Biochemist: A tyrosine sits on a strand at this site on bL28, a large ribosomal subunit protein from Myxococcia. Here are the target and the minibinder facing it.

Target, possibly one domain of the protein: MSRRCDLIGTKPQFGHNVSHSKRRTNRRFDPNLQKATFYSDVLRRRVALRVSTRALRTVQKYGGLDPFLTRTDEAKLAPEGQRLKRQIHRALSGR

Starting design: GEEEEELEDFHFVQRFQFRQIDREIRHRGRGLSRRERRRLLRRLIREDFGELMPDRDLARLARSFSRSIREGRAEEFIRYLFQ

Structure prediction before any mutation:
């Protein structure tokens, strides 16, 4: 389902056992997705991703896609982000 | 409101995209002539913004951004792009 950010994994705020009807349940589960192209110095290529605006602001705070992926725990990343992190890690290792 | 918030997000995304192009030019543009760097820049702008505006606007944008990069004013250009 393409409603999720490609970089940052999101856990439903109401968790696994929701209050069913969500009396005060918020809708923070629906990220505002934007198409963005990142240039990775390490991979030497453009990476096109569909990401939340929050993810974009976080990447900018870290100074780019590469430092963001390097410093962010894999467990916090969405599957595509995890794949990219591993690619960057391998390229940095040269091994 | 909602309209104002959506416009701010749109502007942020566009500025972010220009920062990515600036980063790419700084790396891929090394060793290129001024003409070659301008051609690469125009190509990158078309890739990222070609669906958002007609070609004549892309060309004007590419010339303005190219000038700002040469003058060392890329961040200033990006910051004021949607002022």
């Amino acid at each position: 389902m393409s409603r999720r950010c490609d970089l940052i994994g999101t856990k439903p705020q109401f968790g696994h056992n929701v209050s069913h009807s969500k009396r005060r349940t918020n809708r923070r589960f629906d990220p505002n997705l934007q198409k963005a192209t990142f240039y990775s110095d390490v991979l030497r290529r453009r990476v096109a991703l569909r990401v939340s605006t929050r993810a974009l602001r976080t990447v900018q705070k870290y100074g780019g896609l590469d430092p963001f992926l390097t410093r962010t725990d894999e467990a916090k990343l969405a599957p595509e982000g995890q794949r990219l992190k591993r690619q960057i890690h391998r390229a940095l290792s040269g091994r | 409101g909602e309209e104002e918030e959506e416009l701010e997000d749109f502007h942020f995304v566009q500025r972010f995209q220009f920062r990515q192009i600036d980063r790419e030019i700084r790396h891929r543009g090394r060793g290129l002539s001024r003409r070659e760097r301008r051609r690469l820049l125009r190509r990158l702008i078309r890739e990222d913004f070609g669906e958002l505006m007609p070609d004549r606007d892309l060309a004007r944008l590419a010339r303005s951004f190219s000038r700002s990069i040469r003058e060392g004013r890329a961040e200033e250009f990006i910051r004021y792009l949607f002022q």

Structural biologist: That is the target's Tyr39. The binder's first helix runs past it and along a target helix bearing Leu56, while its second helix meets the target's Arg46. All structures and binding outcomes here are computational estimates, and none has been measured. Each mutant is compared with the working design, the best so far.

Biochemist: What does Phe16Glu + Arg23Lys, in the binder's first helix, do?

Structural biologist: Computed binding falls sharply. Phe16 lies against the target's Phe38, Leu56, Val59 and Gln60, whereas glutamate keeps only Leu56 and Gln60. Lysine loses Arg23's salt bridge to target Asp41 and hydrogen bond to the Gly63 backbone. Either could hurt, though a charge on that greasy patch looks costly.

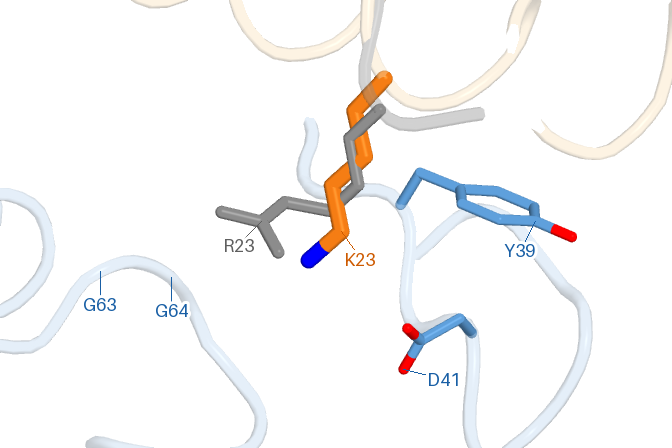
Arg23Lys near target Tyr39, Asp41, Gly63 and Gly64, with the old side chain gray, the new one orange and target residues blue. These views use one predicted model apiece and draw its polar contacts as dashes; only those that persist from model to model count as bonds in the text.

Biochemist: And Val13Tyr + Glu24Ala, in the same helix?

Structural biologist: Computed binding goes up, and this becomes the working design. Tyrosine trades valine's contact with target Leu56 for Ala36 and a hydrogen bond to the Lys35 backbone. Alanine stays against target Tyr39 but gives up the salt bridge to Arg46. Neither change can be credited alone.

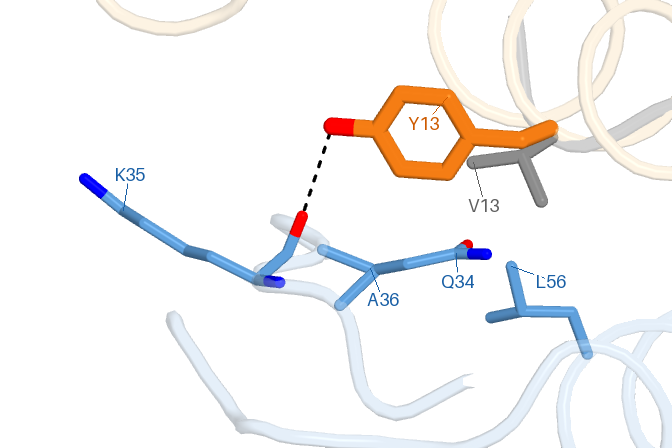
Val13Tyr beside target Gln34, Lys35, Ala36 and Leu56, with the old binder laid onto the new pose.

Biochemist: How about Glu2Gln + Asp9Tyr, near the N-terminus?

Structural biologist: Computed binding drops steeply, leaving no reliable pose. Glu2 has no steady target contact, but Asp9 touches the target's Thr53 and pairs with its Arg57. Replacing that carboxylate with a bulky neutral ring is the likelier cause.

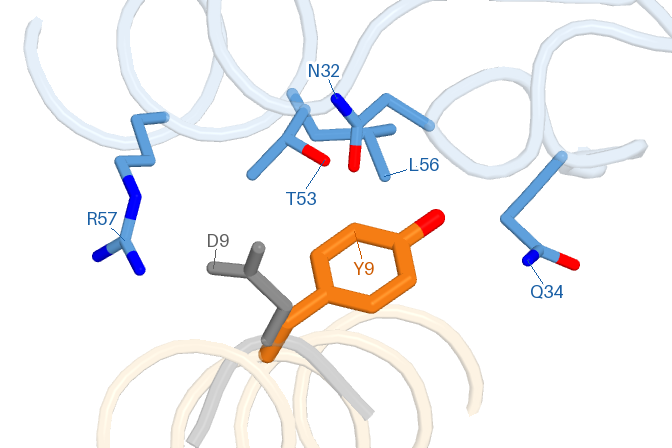
Asp9Tyr with target Asn32, Gln34, Thr53, Leu56 and Arg57.

Biochemist: What happens with Arg19Met + Leu44Tyr?

Structural biologist: Computed binding holds about level, so the working design stays. Methionine rests against target Gln60, where arginine makes a hydrogen bond. On the second helix, tyrosine lies against target Arg46 as leucine does. Both positions seem to have some latitude.

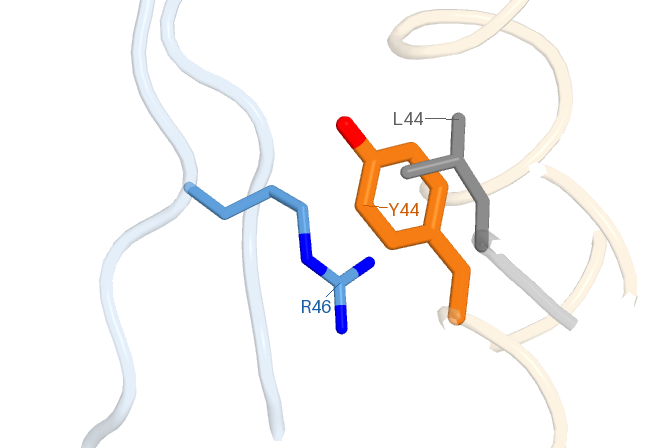
Leu44Tyr next to target Arg46.

Biochemist: What about Phe12Tyr + Gln20Tyr?

Structural biologist: Computed binding goes far down. The mutant cannot be placed with confidence, so only the old contacts guide us. Phe12 covers the target's Leu56, Arg57 and Gln60, while Gln20 touches its Thr37 and Phe38 and hydrogen-bonds to the Tyr39 backbone. An amide suits a strand's exposed backbone, and a ring may not fit there.

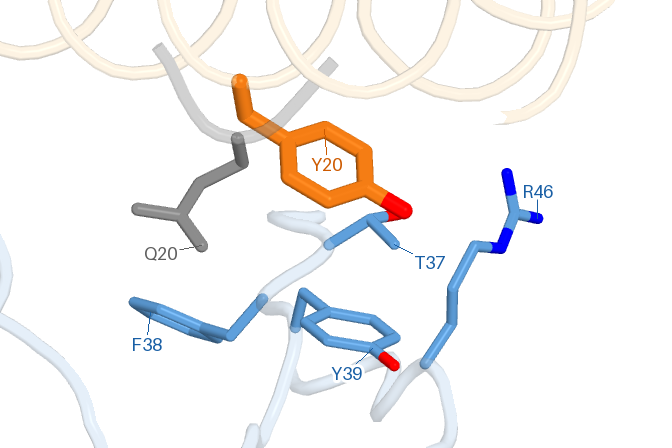
Gln20Tyr with target Thr37, Phe38, Tyr39 and Arg46.

Biochemist: And Phe16Lys + Glu47Arg?

Structural biologist: There is a large fall in computed binding, with no dependable pose. Lysine would bring a charge to the hydrophobic patch around target Phe38. On the second helix, arginine replaces a salt-bridge partner of target Arg46 with a like charge. Both are plausible liabilities.

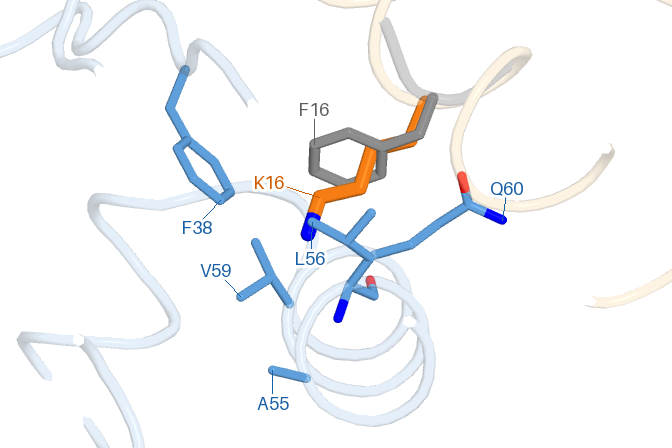
Phe16Lys near target Phe38, Ala55, Leu56, Val59 and Gln60, with the mutant laid onto the earlier design's pose.

Biochemist: How does Phe12Tyr + Asp48Gln fare?

Structural biologist: Computed binding plunges, and the pose is again uncertain. Asp48 hydrogen-bonds to target Thr37 and pairs with Arg46, and glutamine lacks the charge for that pairing. Phe12Tyr now appears in two large losses, which suggests its hydroxyl is unwelcome, though it is never changed alone.

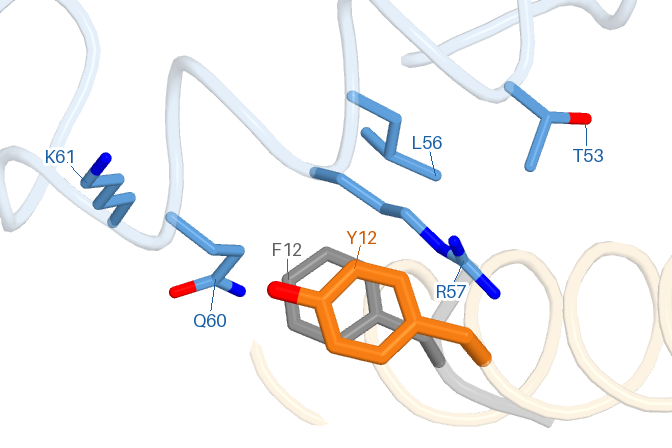
Phe12Tyr with target Thr53, Leu56, Arg57, Gln60 and Lys61.

Biochemist: What of His27Ala + Arg28Leu, late in the first helix?

Structural biologist: Up goes computed binding, and both changes join the working design. Alanine gives up histidine's hydrogen bond to target Asp41 but still touches Tyr39. Leucine settles against Tyr39 too, where Arg28 has no steady contact in the preceding design. Nonpolar cover for that ring may explain the gain.

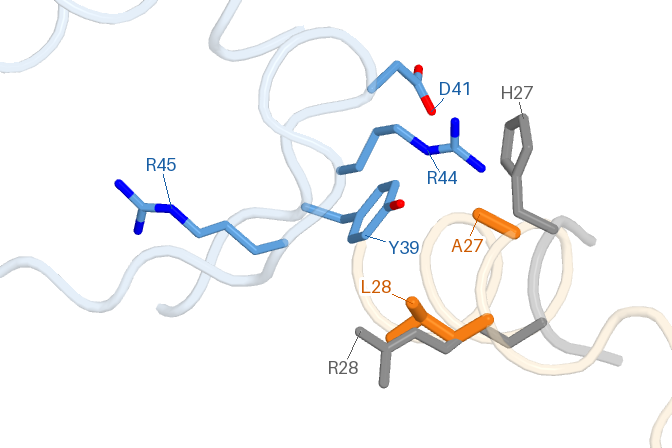
His27Ala + Arg28Leu around target Tyr39, Asp41, Arg44 and Arg45.

Biochemist: And Leu28Arg + Leu44Val?

Structural biologist: Computed binding goes down, so both leucines stay. The restored arginine only grazes target Tyr39, while valine still reaches target Arg46. That points toward leucine's contact with the ring, although the smaller valine could share the blame.

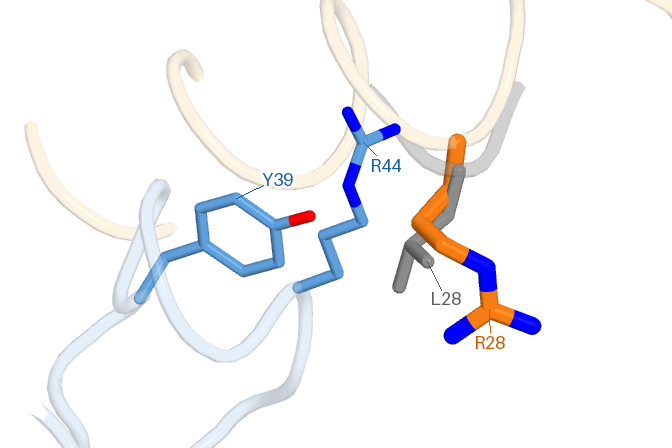
Leu28Arg beside target Tyr39 and Arg44.

Biochemist: What does Glu3Ile + Asp9Glu give?

Structural biologist: Computed binding is essentially unchanged, and neither is kept. Isoleucine adds a contact with the target's Arg23. Glutamate does what aspartate does, touching target Pro31 and Thr53 and pairing with Arg57. Position 9 appears to care more about charge than exact length.

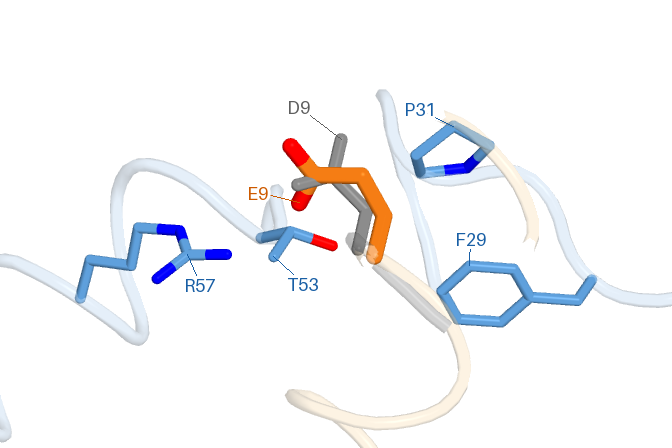
Asp9Glu with target Phe29, Pro31, Thr53 and Arg57.

Biochemist: How about Phe10Gln + Tyr13Glu?

Structural biologist: Computed binding hardly moves, and the working design stands. Glutamine loses Phe10's contacts with target Asn26 and Phe29. Glutamate drops tyrosine's contacts with target Phe29, Ala36 and the Lys35 backbone, but keeps Gln34 and Leu56 and hydrogen-bonds to Thr53. Neither ring seems essential.

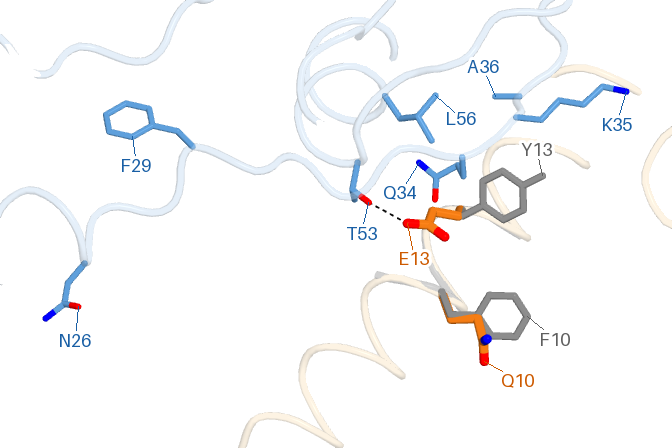
Phe10Gln + Tyr13Glu among target Asn26, Phe29, Gln34, Lys35, Ala36, Thr53 and Leu56.

Biochemist: And Glu6Thr + Phe12Gln?

Structural biologist: That sends computed binding far down, with no trustworthy pose. Glu6 only brushes the target's Phe29 and Pro31, whereas Phe12 spreads across its Thr53, Leu56, Arg57 and Gln60. Exchanging that broad nonpolar face for an amide probably does most of the damage.

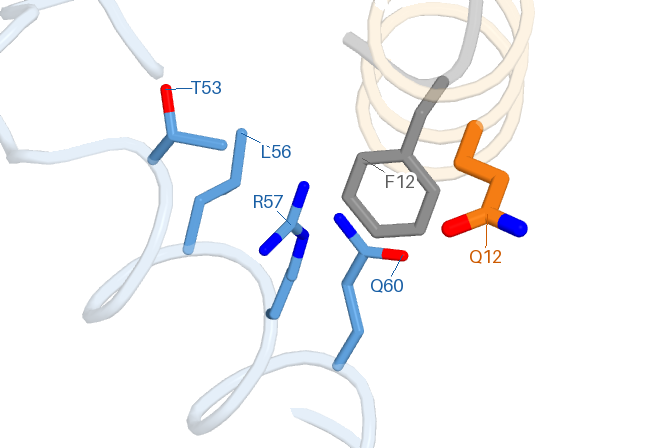
Phe12Gln against target Thr53, Leu56, Arg57 and Gln60.

Biochemist: What happens with Tyr13Val + Met53Phe?

Structural biologist: Computed binding rises, making this the working design. Valine loses the hydrogen bond to the target's Lys35 backbone and the contact with Ala36, but fits among Phe29, Gln34, Thr53 and Leu56. The binder's Arg23 regains its salt bridge to target Asp41. Binder position 53, in a loop, has no steady target contact either way, so the contacts leave the source of the gain unclear.

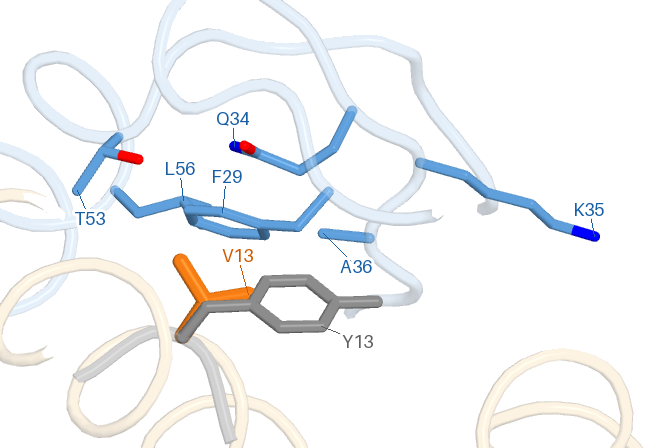
Tyr13Val with target Phe29, Gln34, Lys35, Ala36, Thr53 and Leu56.

Biochemist: What about Leu44Phe + Glu51Asp, in the second helix?

Structural biologist: Computed binding stays about the same, and neither carries forward. Phenylalanine leans on target Arg46 just as leucine does, and neither acid at position 51 engages the target steadily. A ring at 44 again offers no evident advantage.

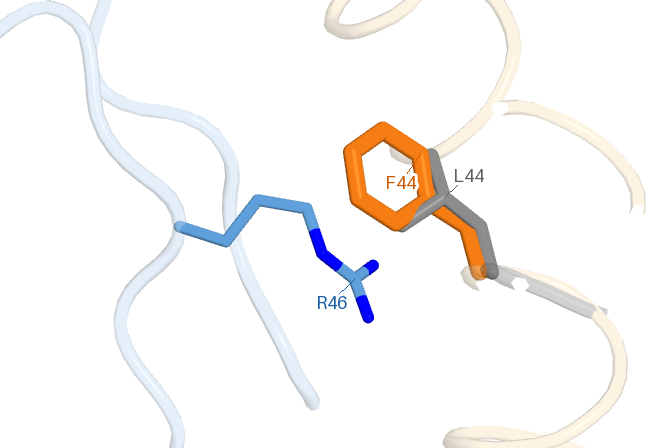
Leu44Phe beside target Arg46.

Biochemist: And Gln14Ser + Phe16Glu?

Structural biologist: A steep drop in computed binding follows, without a reliable pose. Gln14 has no lasting target contact, so suspicion falls on Phe16Glu. Burying a carboxylate against the target's Phe38, Leu56 and Val59 would strip away its water with little in return.

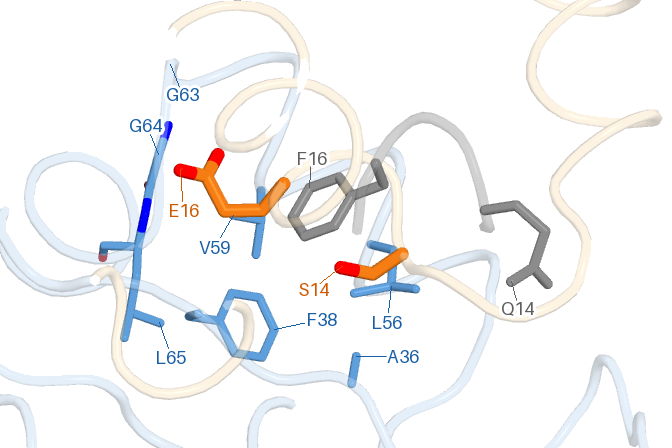
Gln14Ser + Phe16Glu near target Ala36, Phe38, Leu56, Val59, Gly63, Gly64 and Leu65, with the mutant laid onto the earlier design's pose.

Biochemist: How does Phe16Tyr + Gln20Val do?

Structural biologist: Computed binding goes down heavily. Tyrosine keeps the target's Phe38, Leu56 and Gln60 but loses Val59. Valine touches target Phe38 and Tyr39, yet its side chain cannot make glutamine's hydrogen bond to the backbone. The added hydroxyl, the missing amide or both could be responsible.

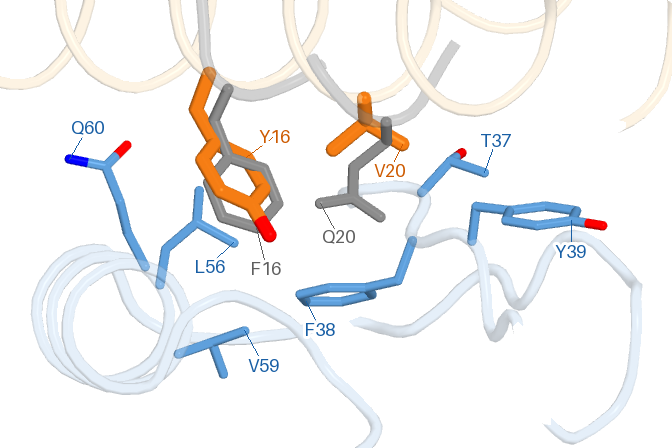
Phe16Tyr + Gln20Val with target Thr37, Phe38, Tyr39, Leu56, Val59 and Gln60.

Biochemist: What of Phe12Leu + Ala24Trp?

Structural biologist: Computed binding falls a long way, and no pose is convincing. Leucine is hydrophobic but lacks Phe12's flat surface for covering the target helix. Tryptophan may also crowd the spot where Ala24 meets target Tyr39 and Arg46. The two effects cannot be separated.

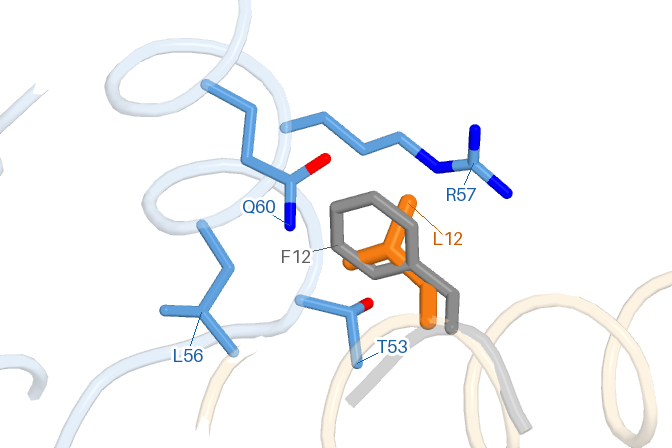
Phe12Leu by target Thr53, Leu56, Arg57 and Gln60.

Biochemist: And Arg23Leu + Leu61Ile?

Structural biologist: Computed binding shows no real shift, so the working design remains. Leucine keeps the contact with target Tyr39 but loses the links to Asp41 and the Gly63 backbone. Position 61, in the third helix, has no steady target contact. Arg23's polar bonds look dispensable, which further implicates Phe16Glu in the loss seen alongside Arg23Lys.

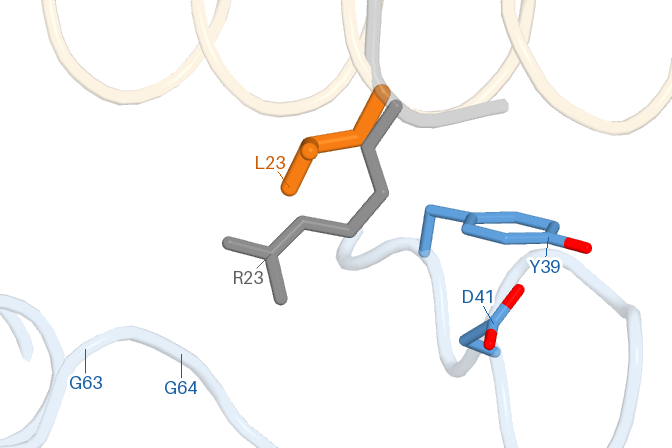
Arg23Leu near target Tyr39, Asp41, Gly63 and Gly64.

Biochemist: Which design comes out best overall?

Structural biologist: The one carrying Glu24Ala + His27Ala + Arg28Leu + Met53Phe, with position 13 back at valine. Its computed binding is far above the starting design's, and its interface is predicted with confidence.

Final design: GEEEEELEDFHFVQRFQFRQIDRAIRALGRGLSRRERRRLLRRLIREDFGELFPDRDLARLARSFSRSIREGRAEEFIRYLFQ

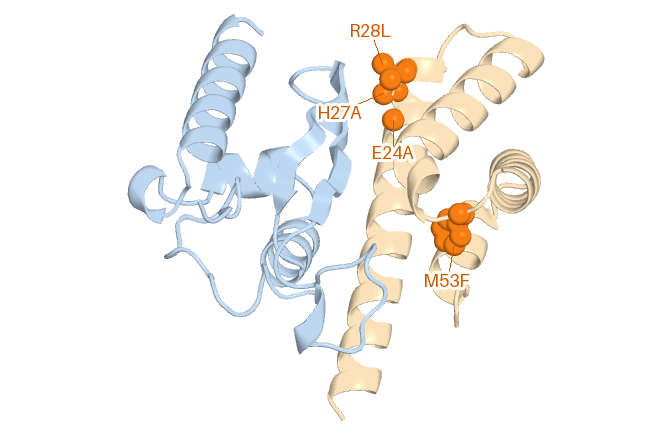
The whole final complex, with the target pale blue, the binder pale orange and side chains that differ from the start as orange spheres.

Biochemist: So what does this target want from a binder?

Structural biologist: With the caution that changes come in pairs, the predictions favor phenylalanine at binder positions 12 and 16, covering the target's hydrophobic surface around Leu56 and Phe38. Every mutant replacing either loses much of its computed binding. They also favor small or aliphatic side chains around target Tyr39, namely alanine at binder positions 24 and 27 and leucine at 28.

Among polar contacts, they favor an acid at binder position 9 for target Arg57, glutamine at 20 for the strand backbone and, less certainly, acids at 47 and 48 for target Arg46. Binder positions 10, 13, 19, 23 and 44 look more forgiving, with valine serving well at 13. The predictions argue against charged or hydroxyl-bearing replacements for the two central phenylalanines and, more tentatively, against bulky rings at 9, 20 or 24 and a return to arginine at 28.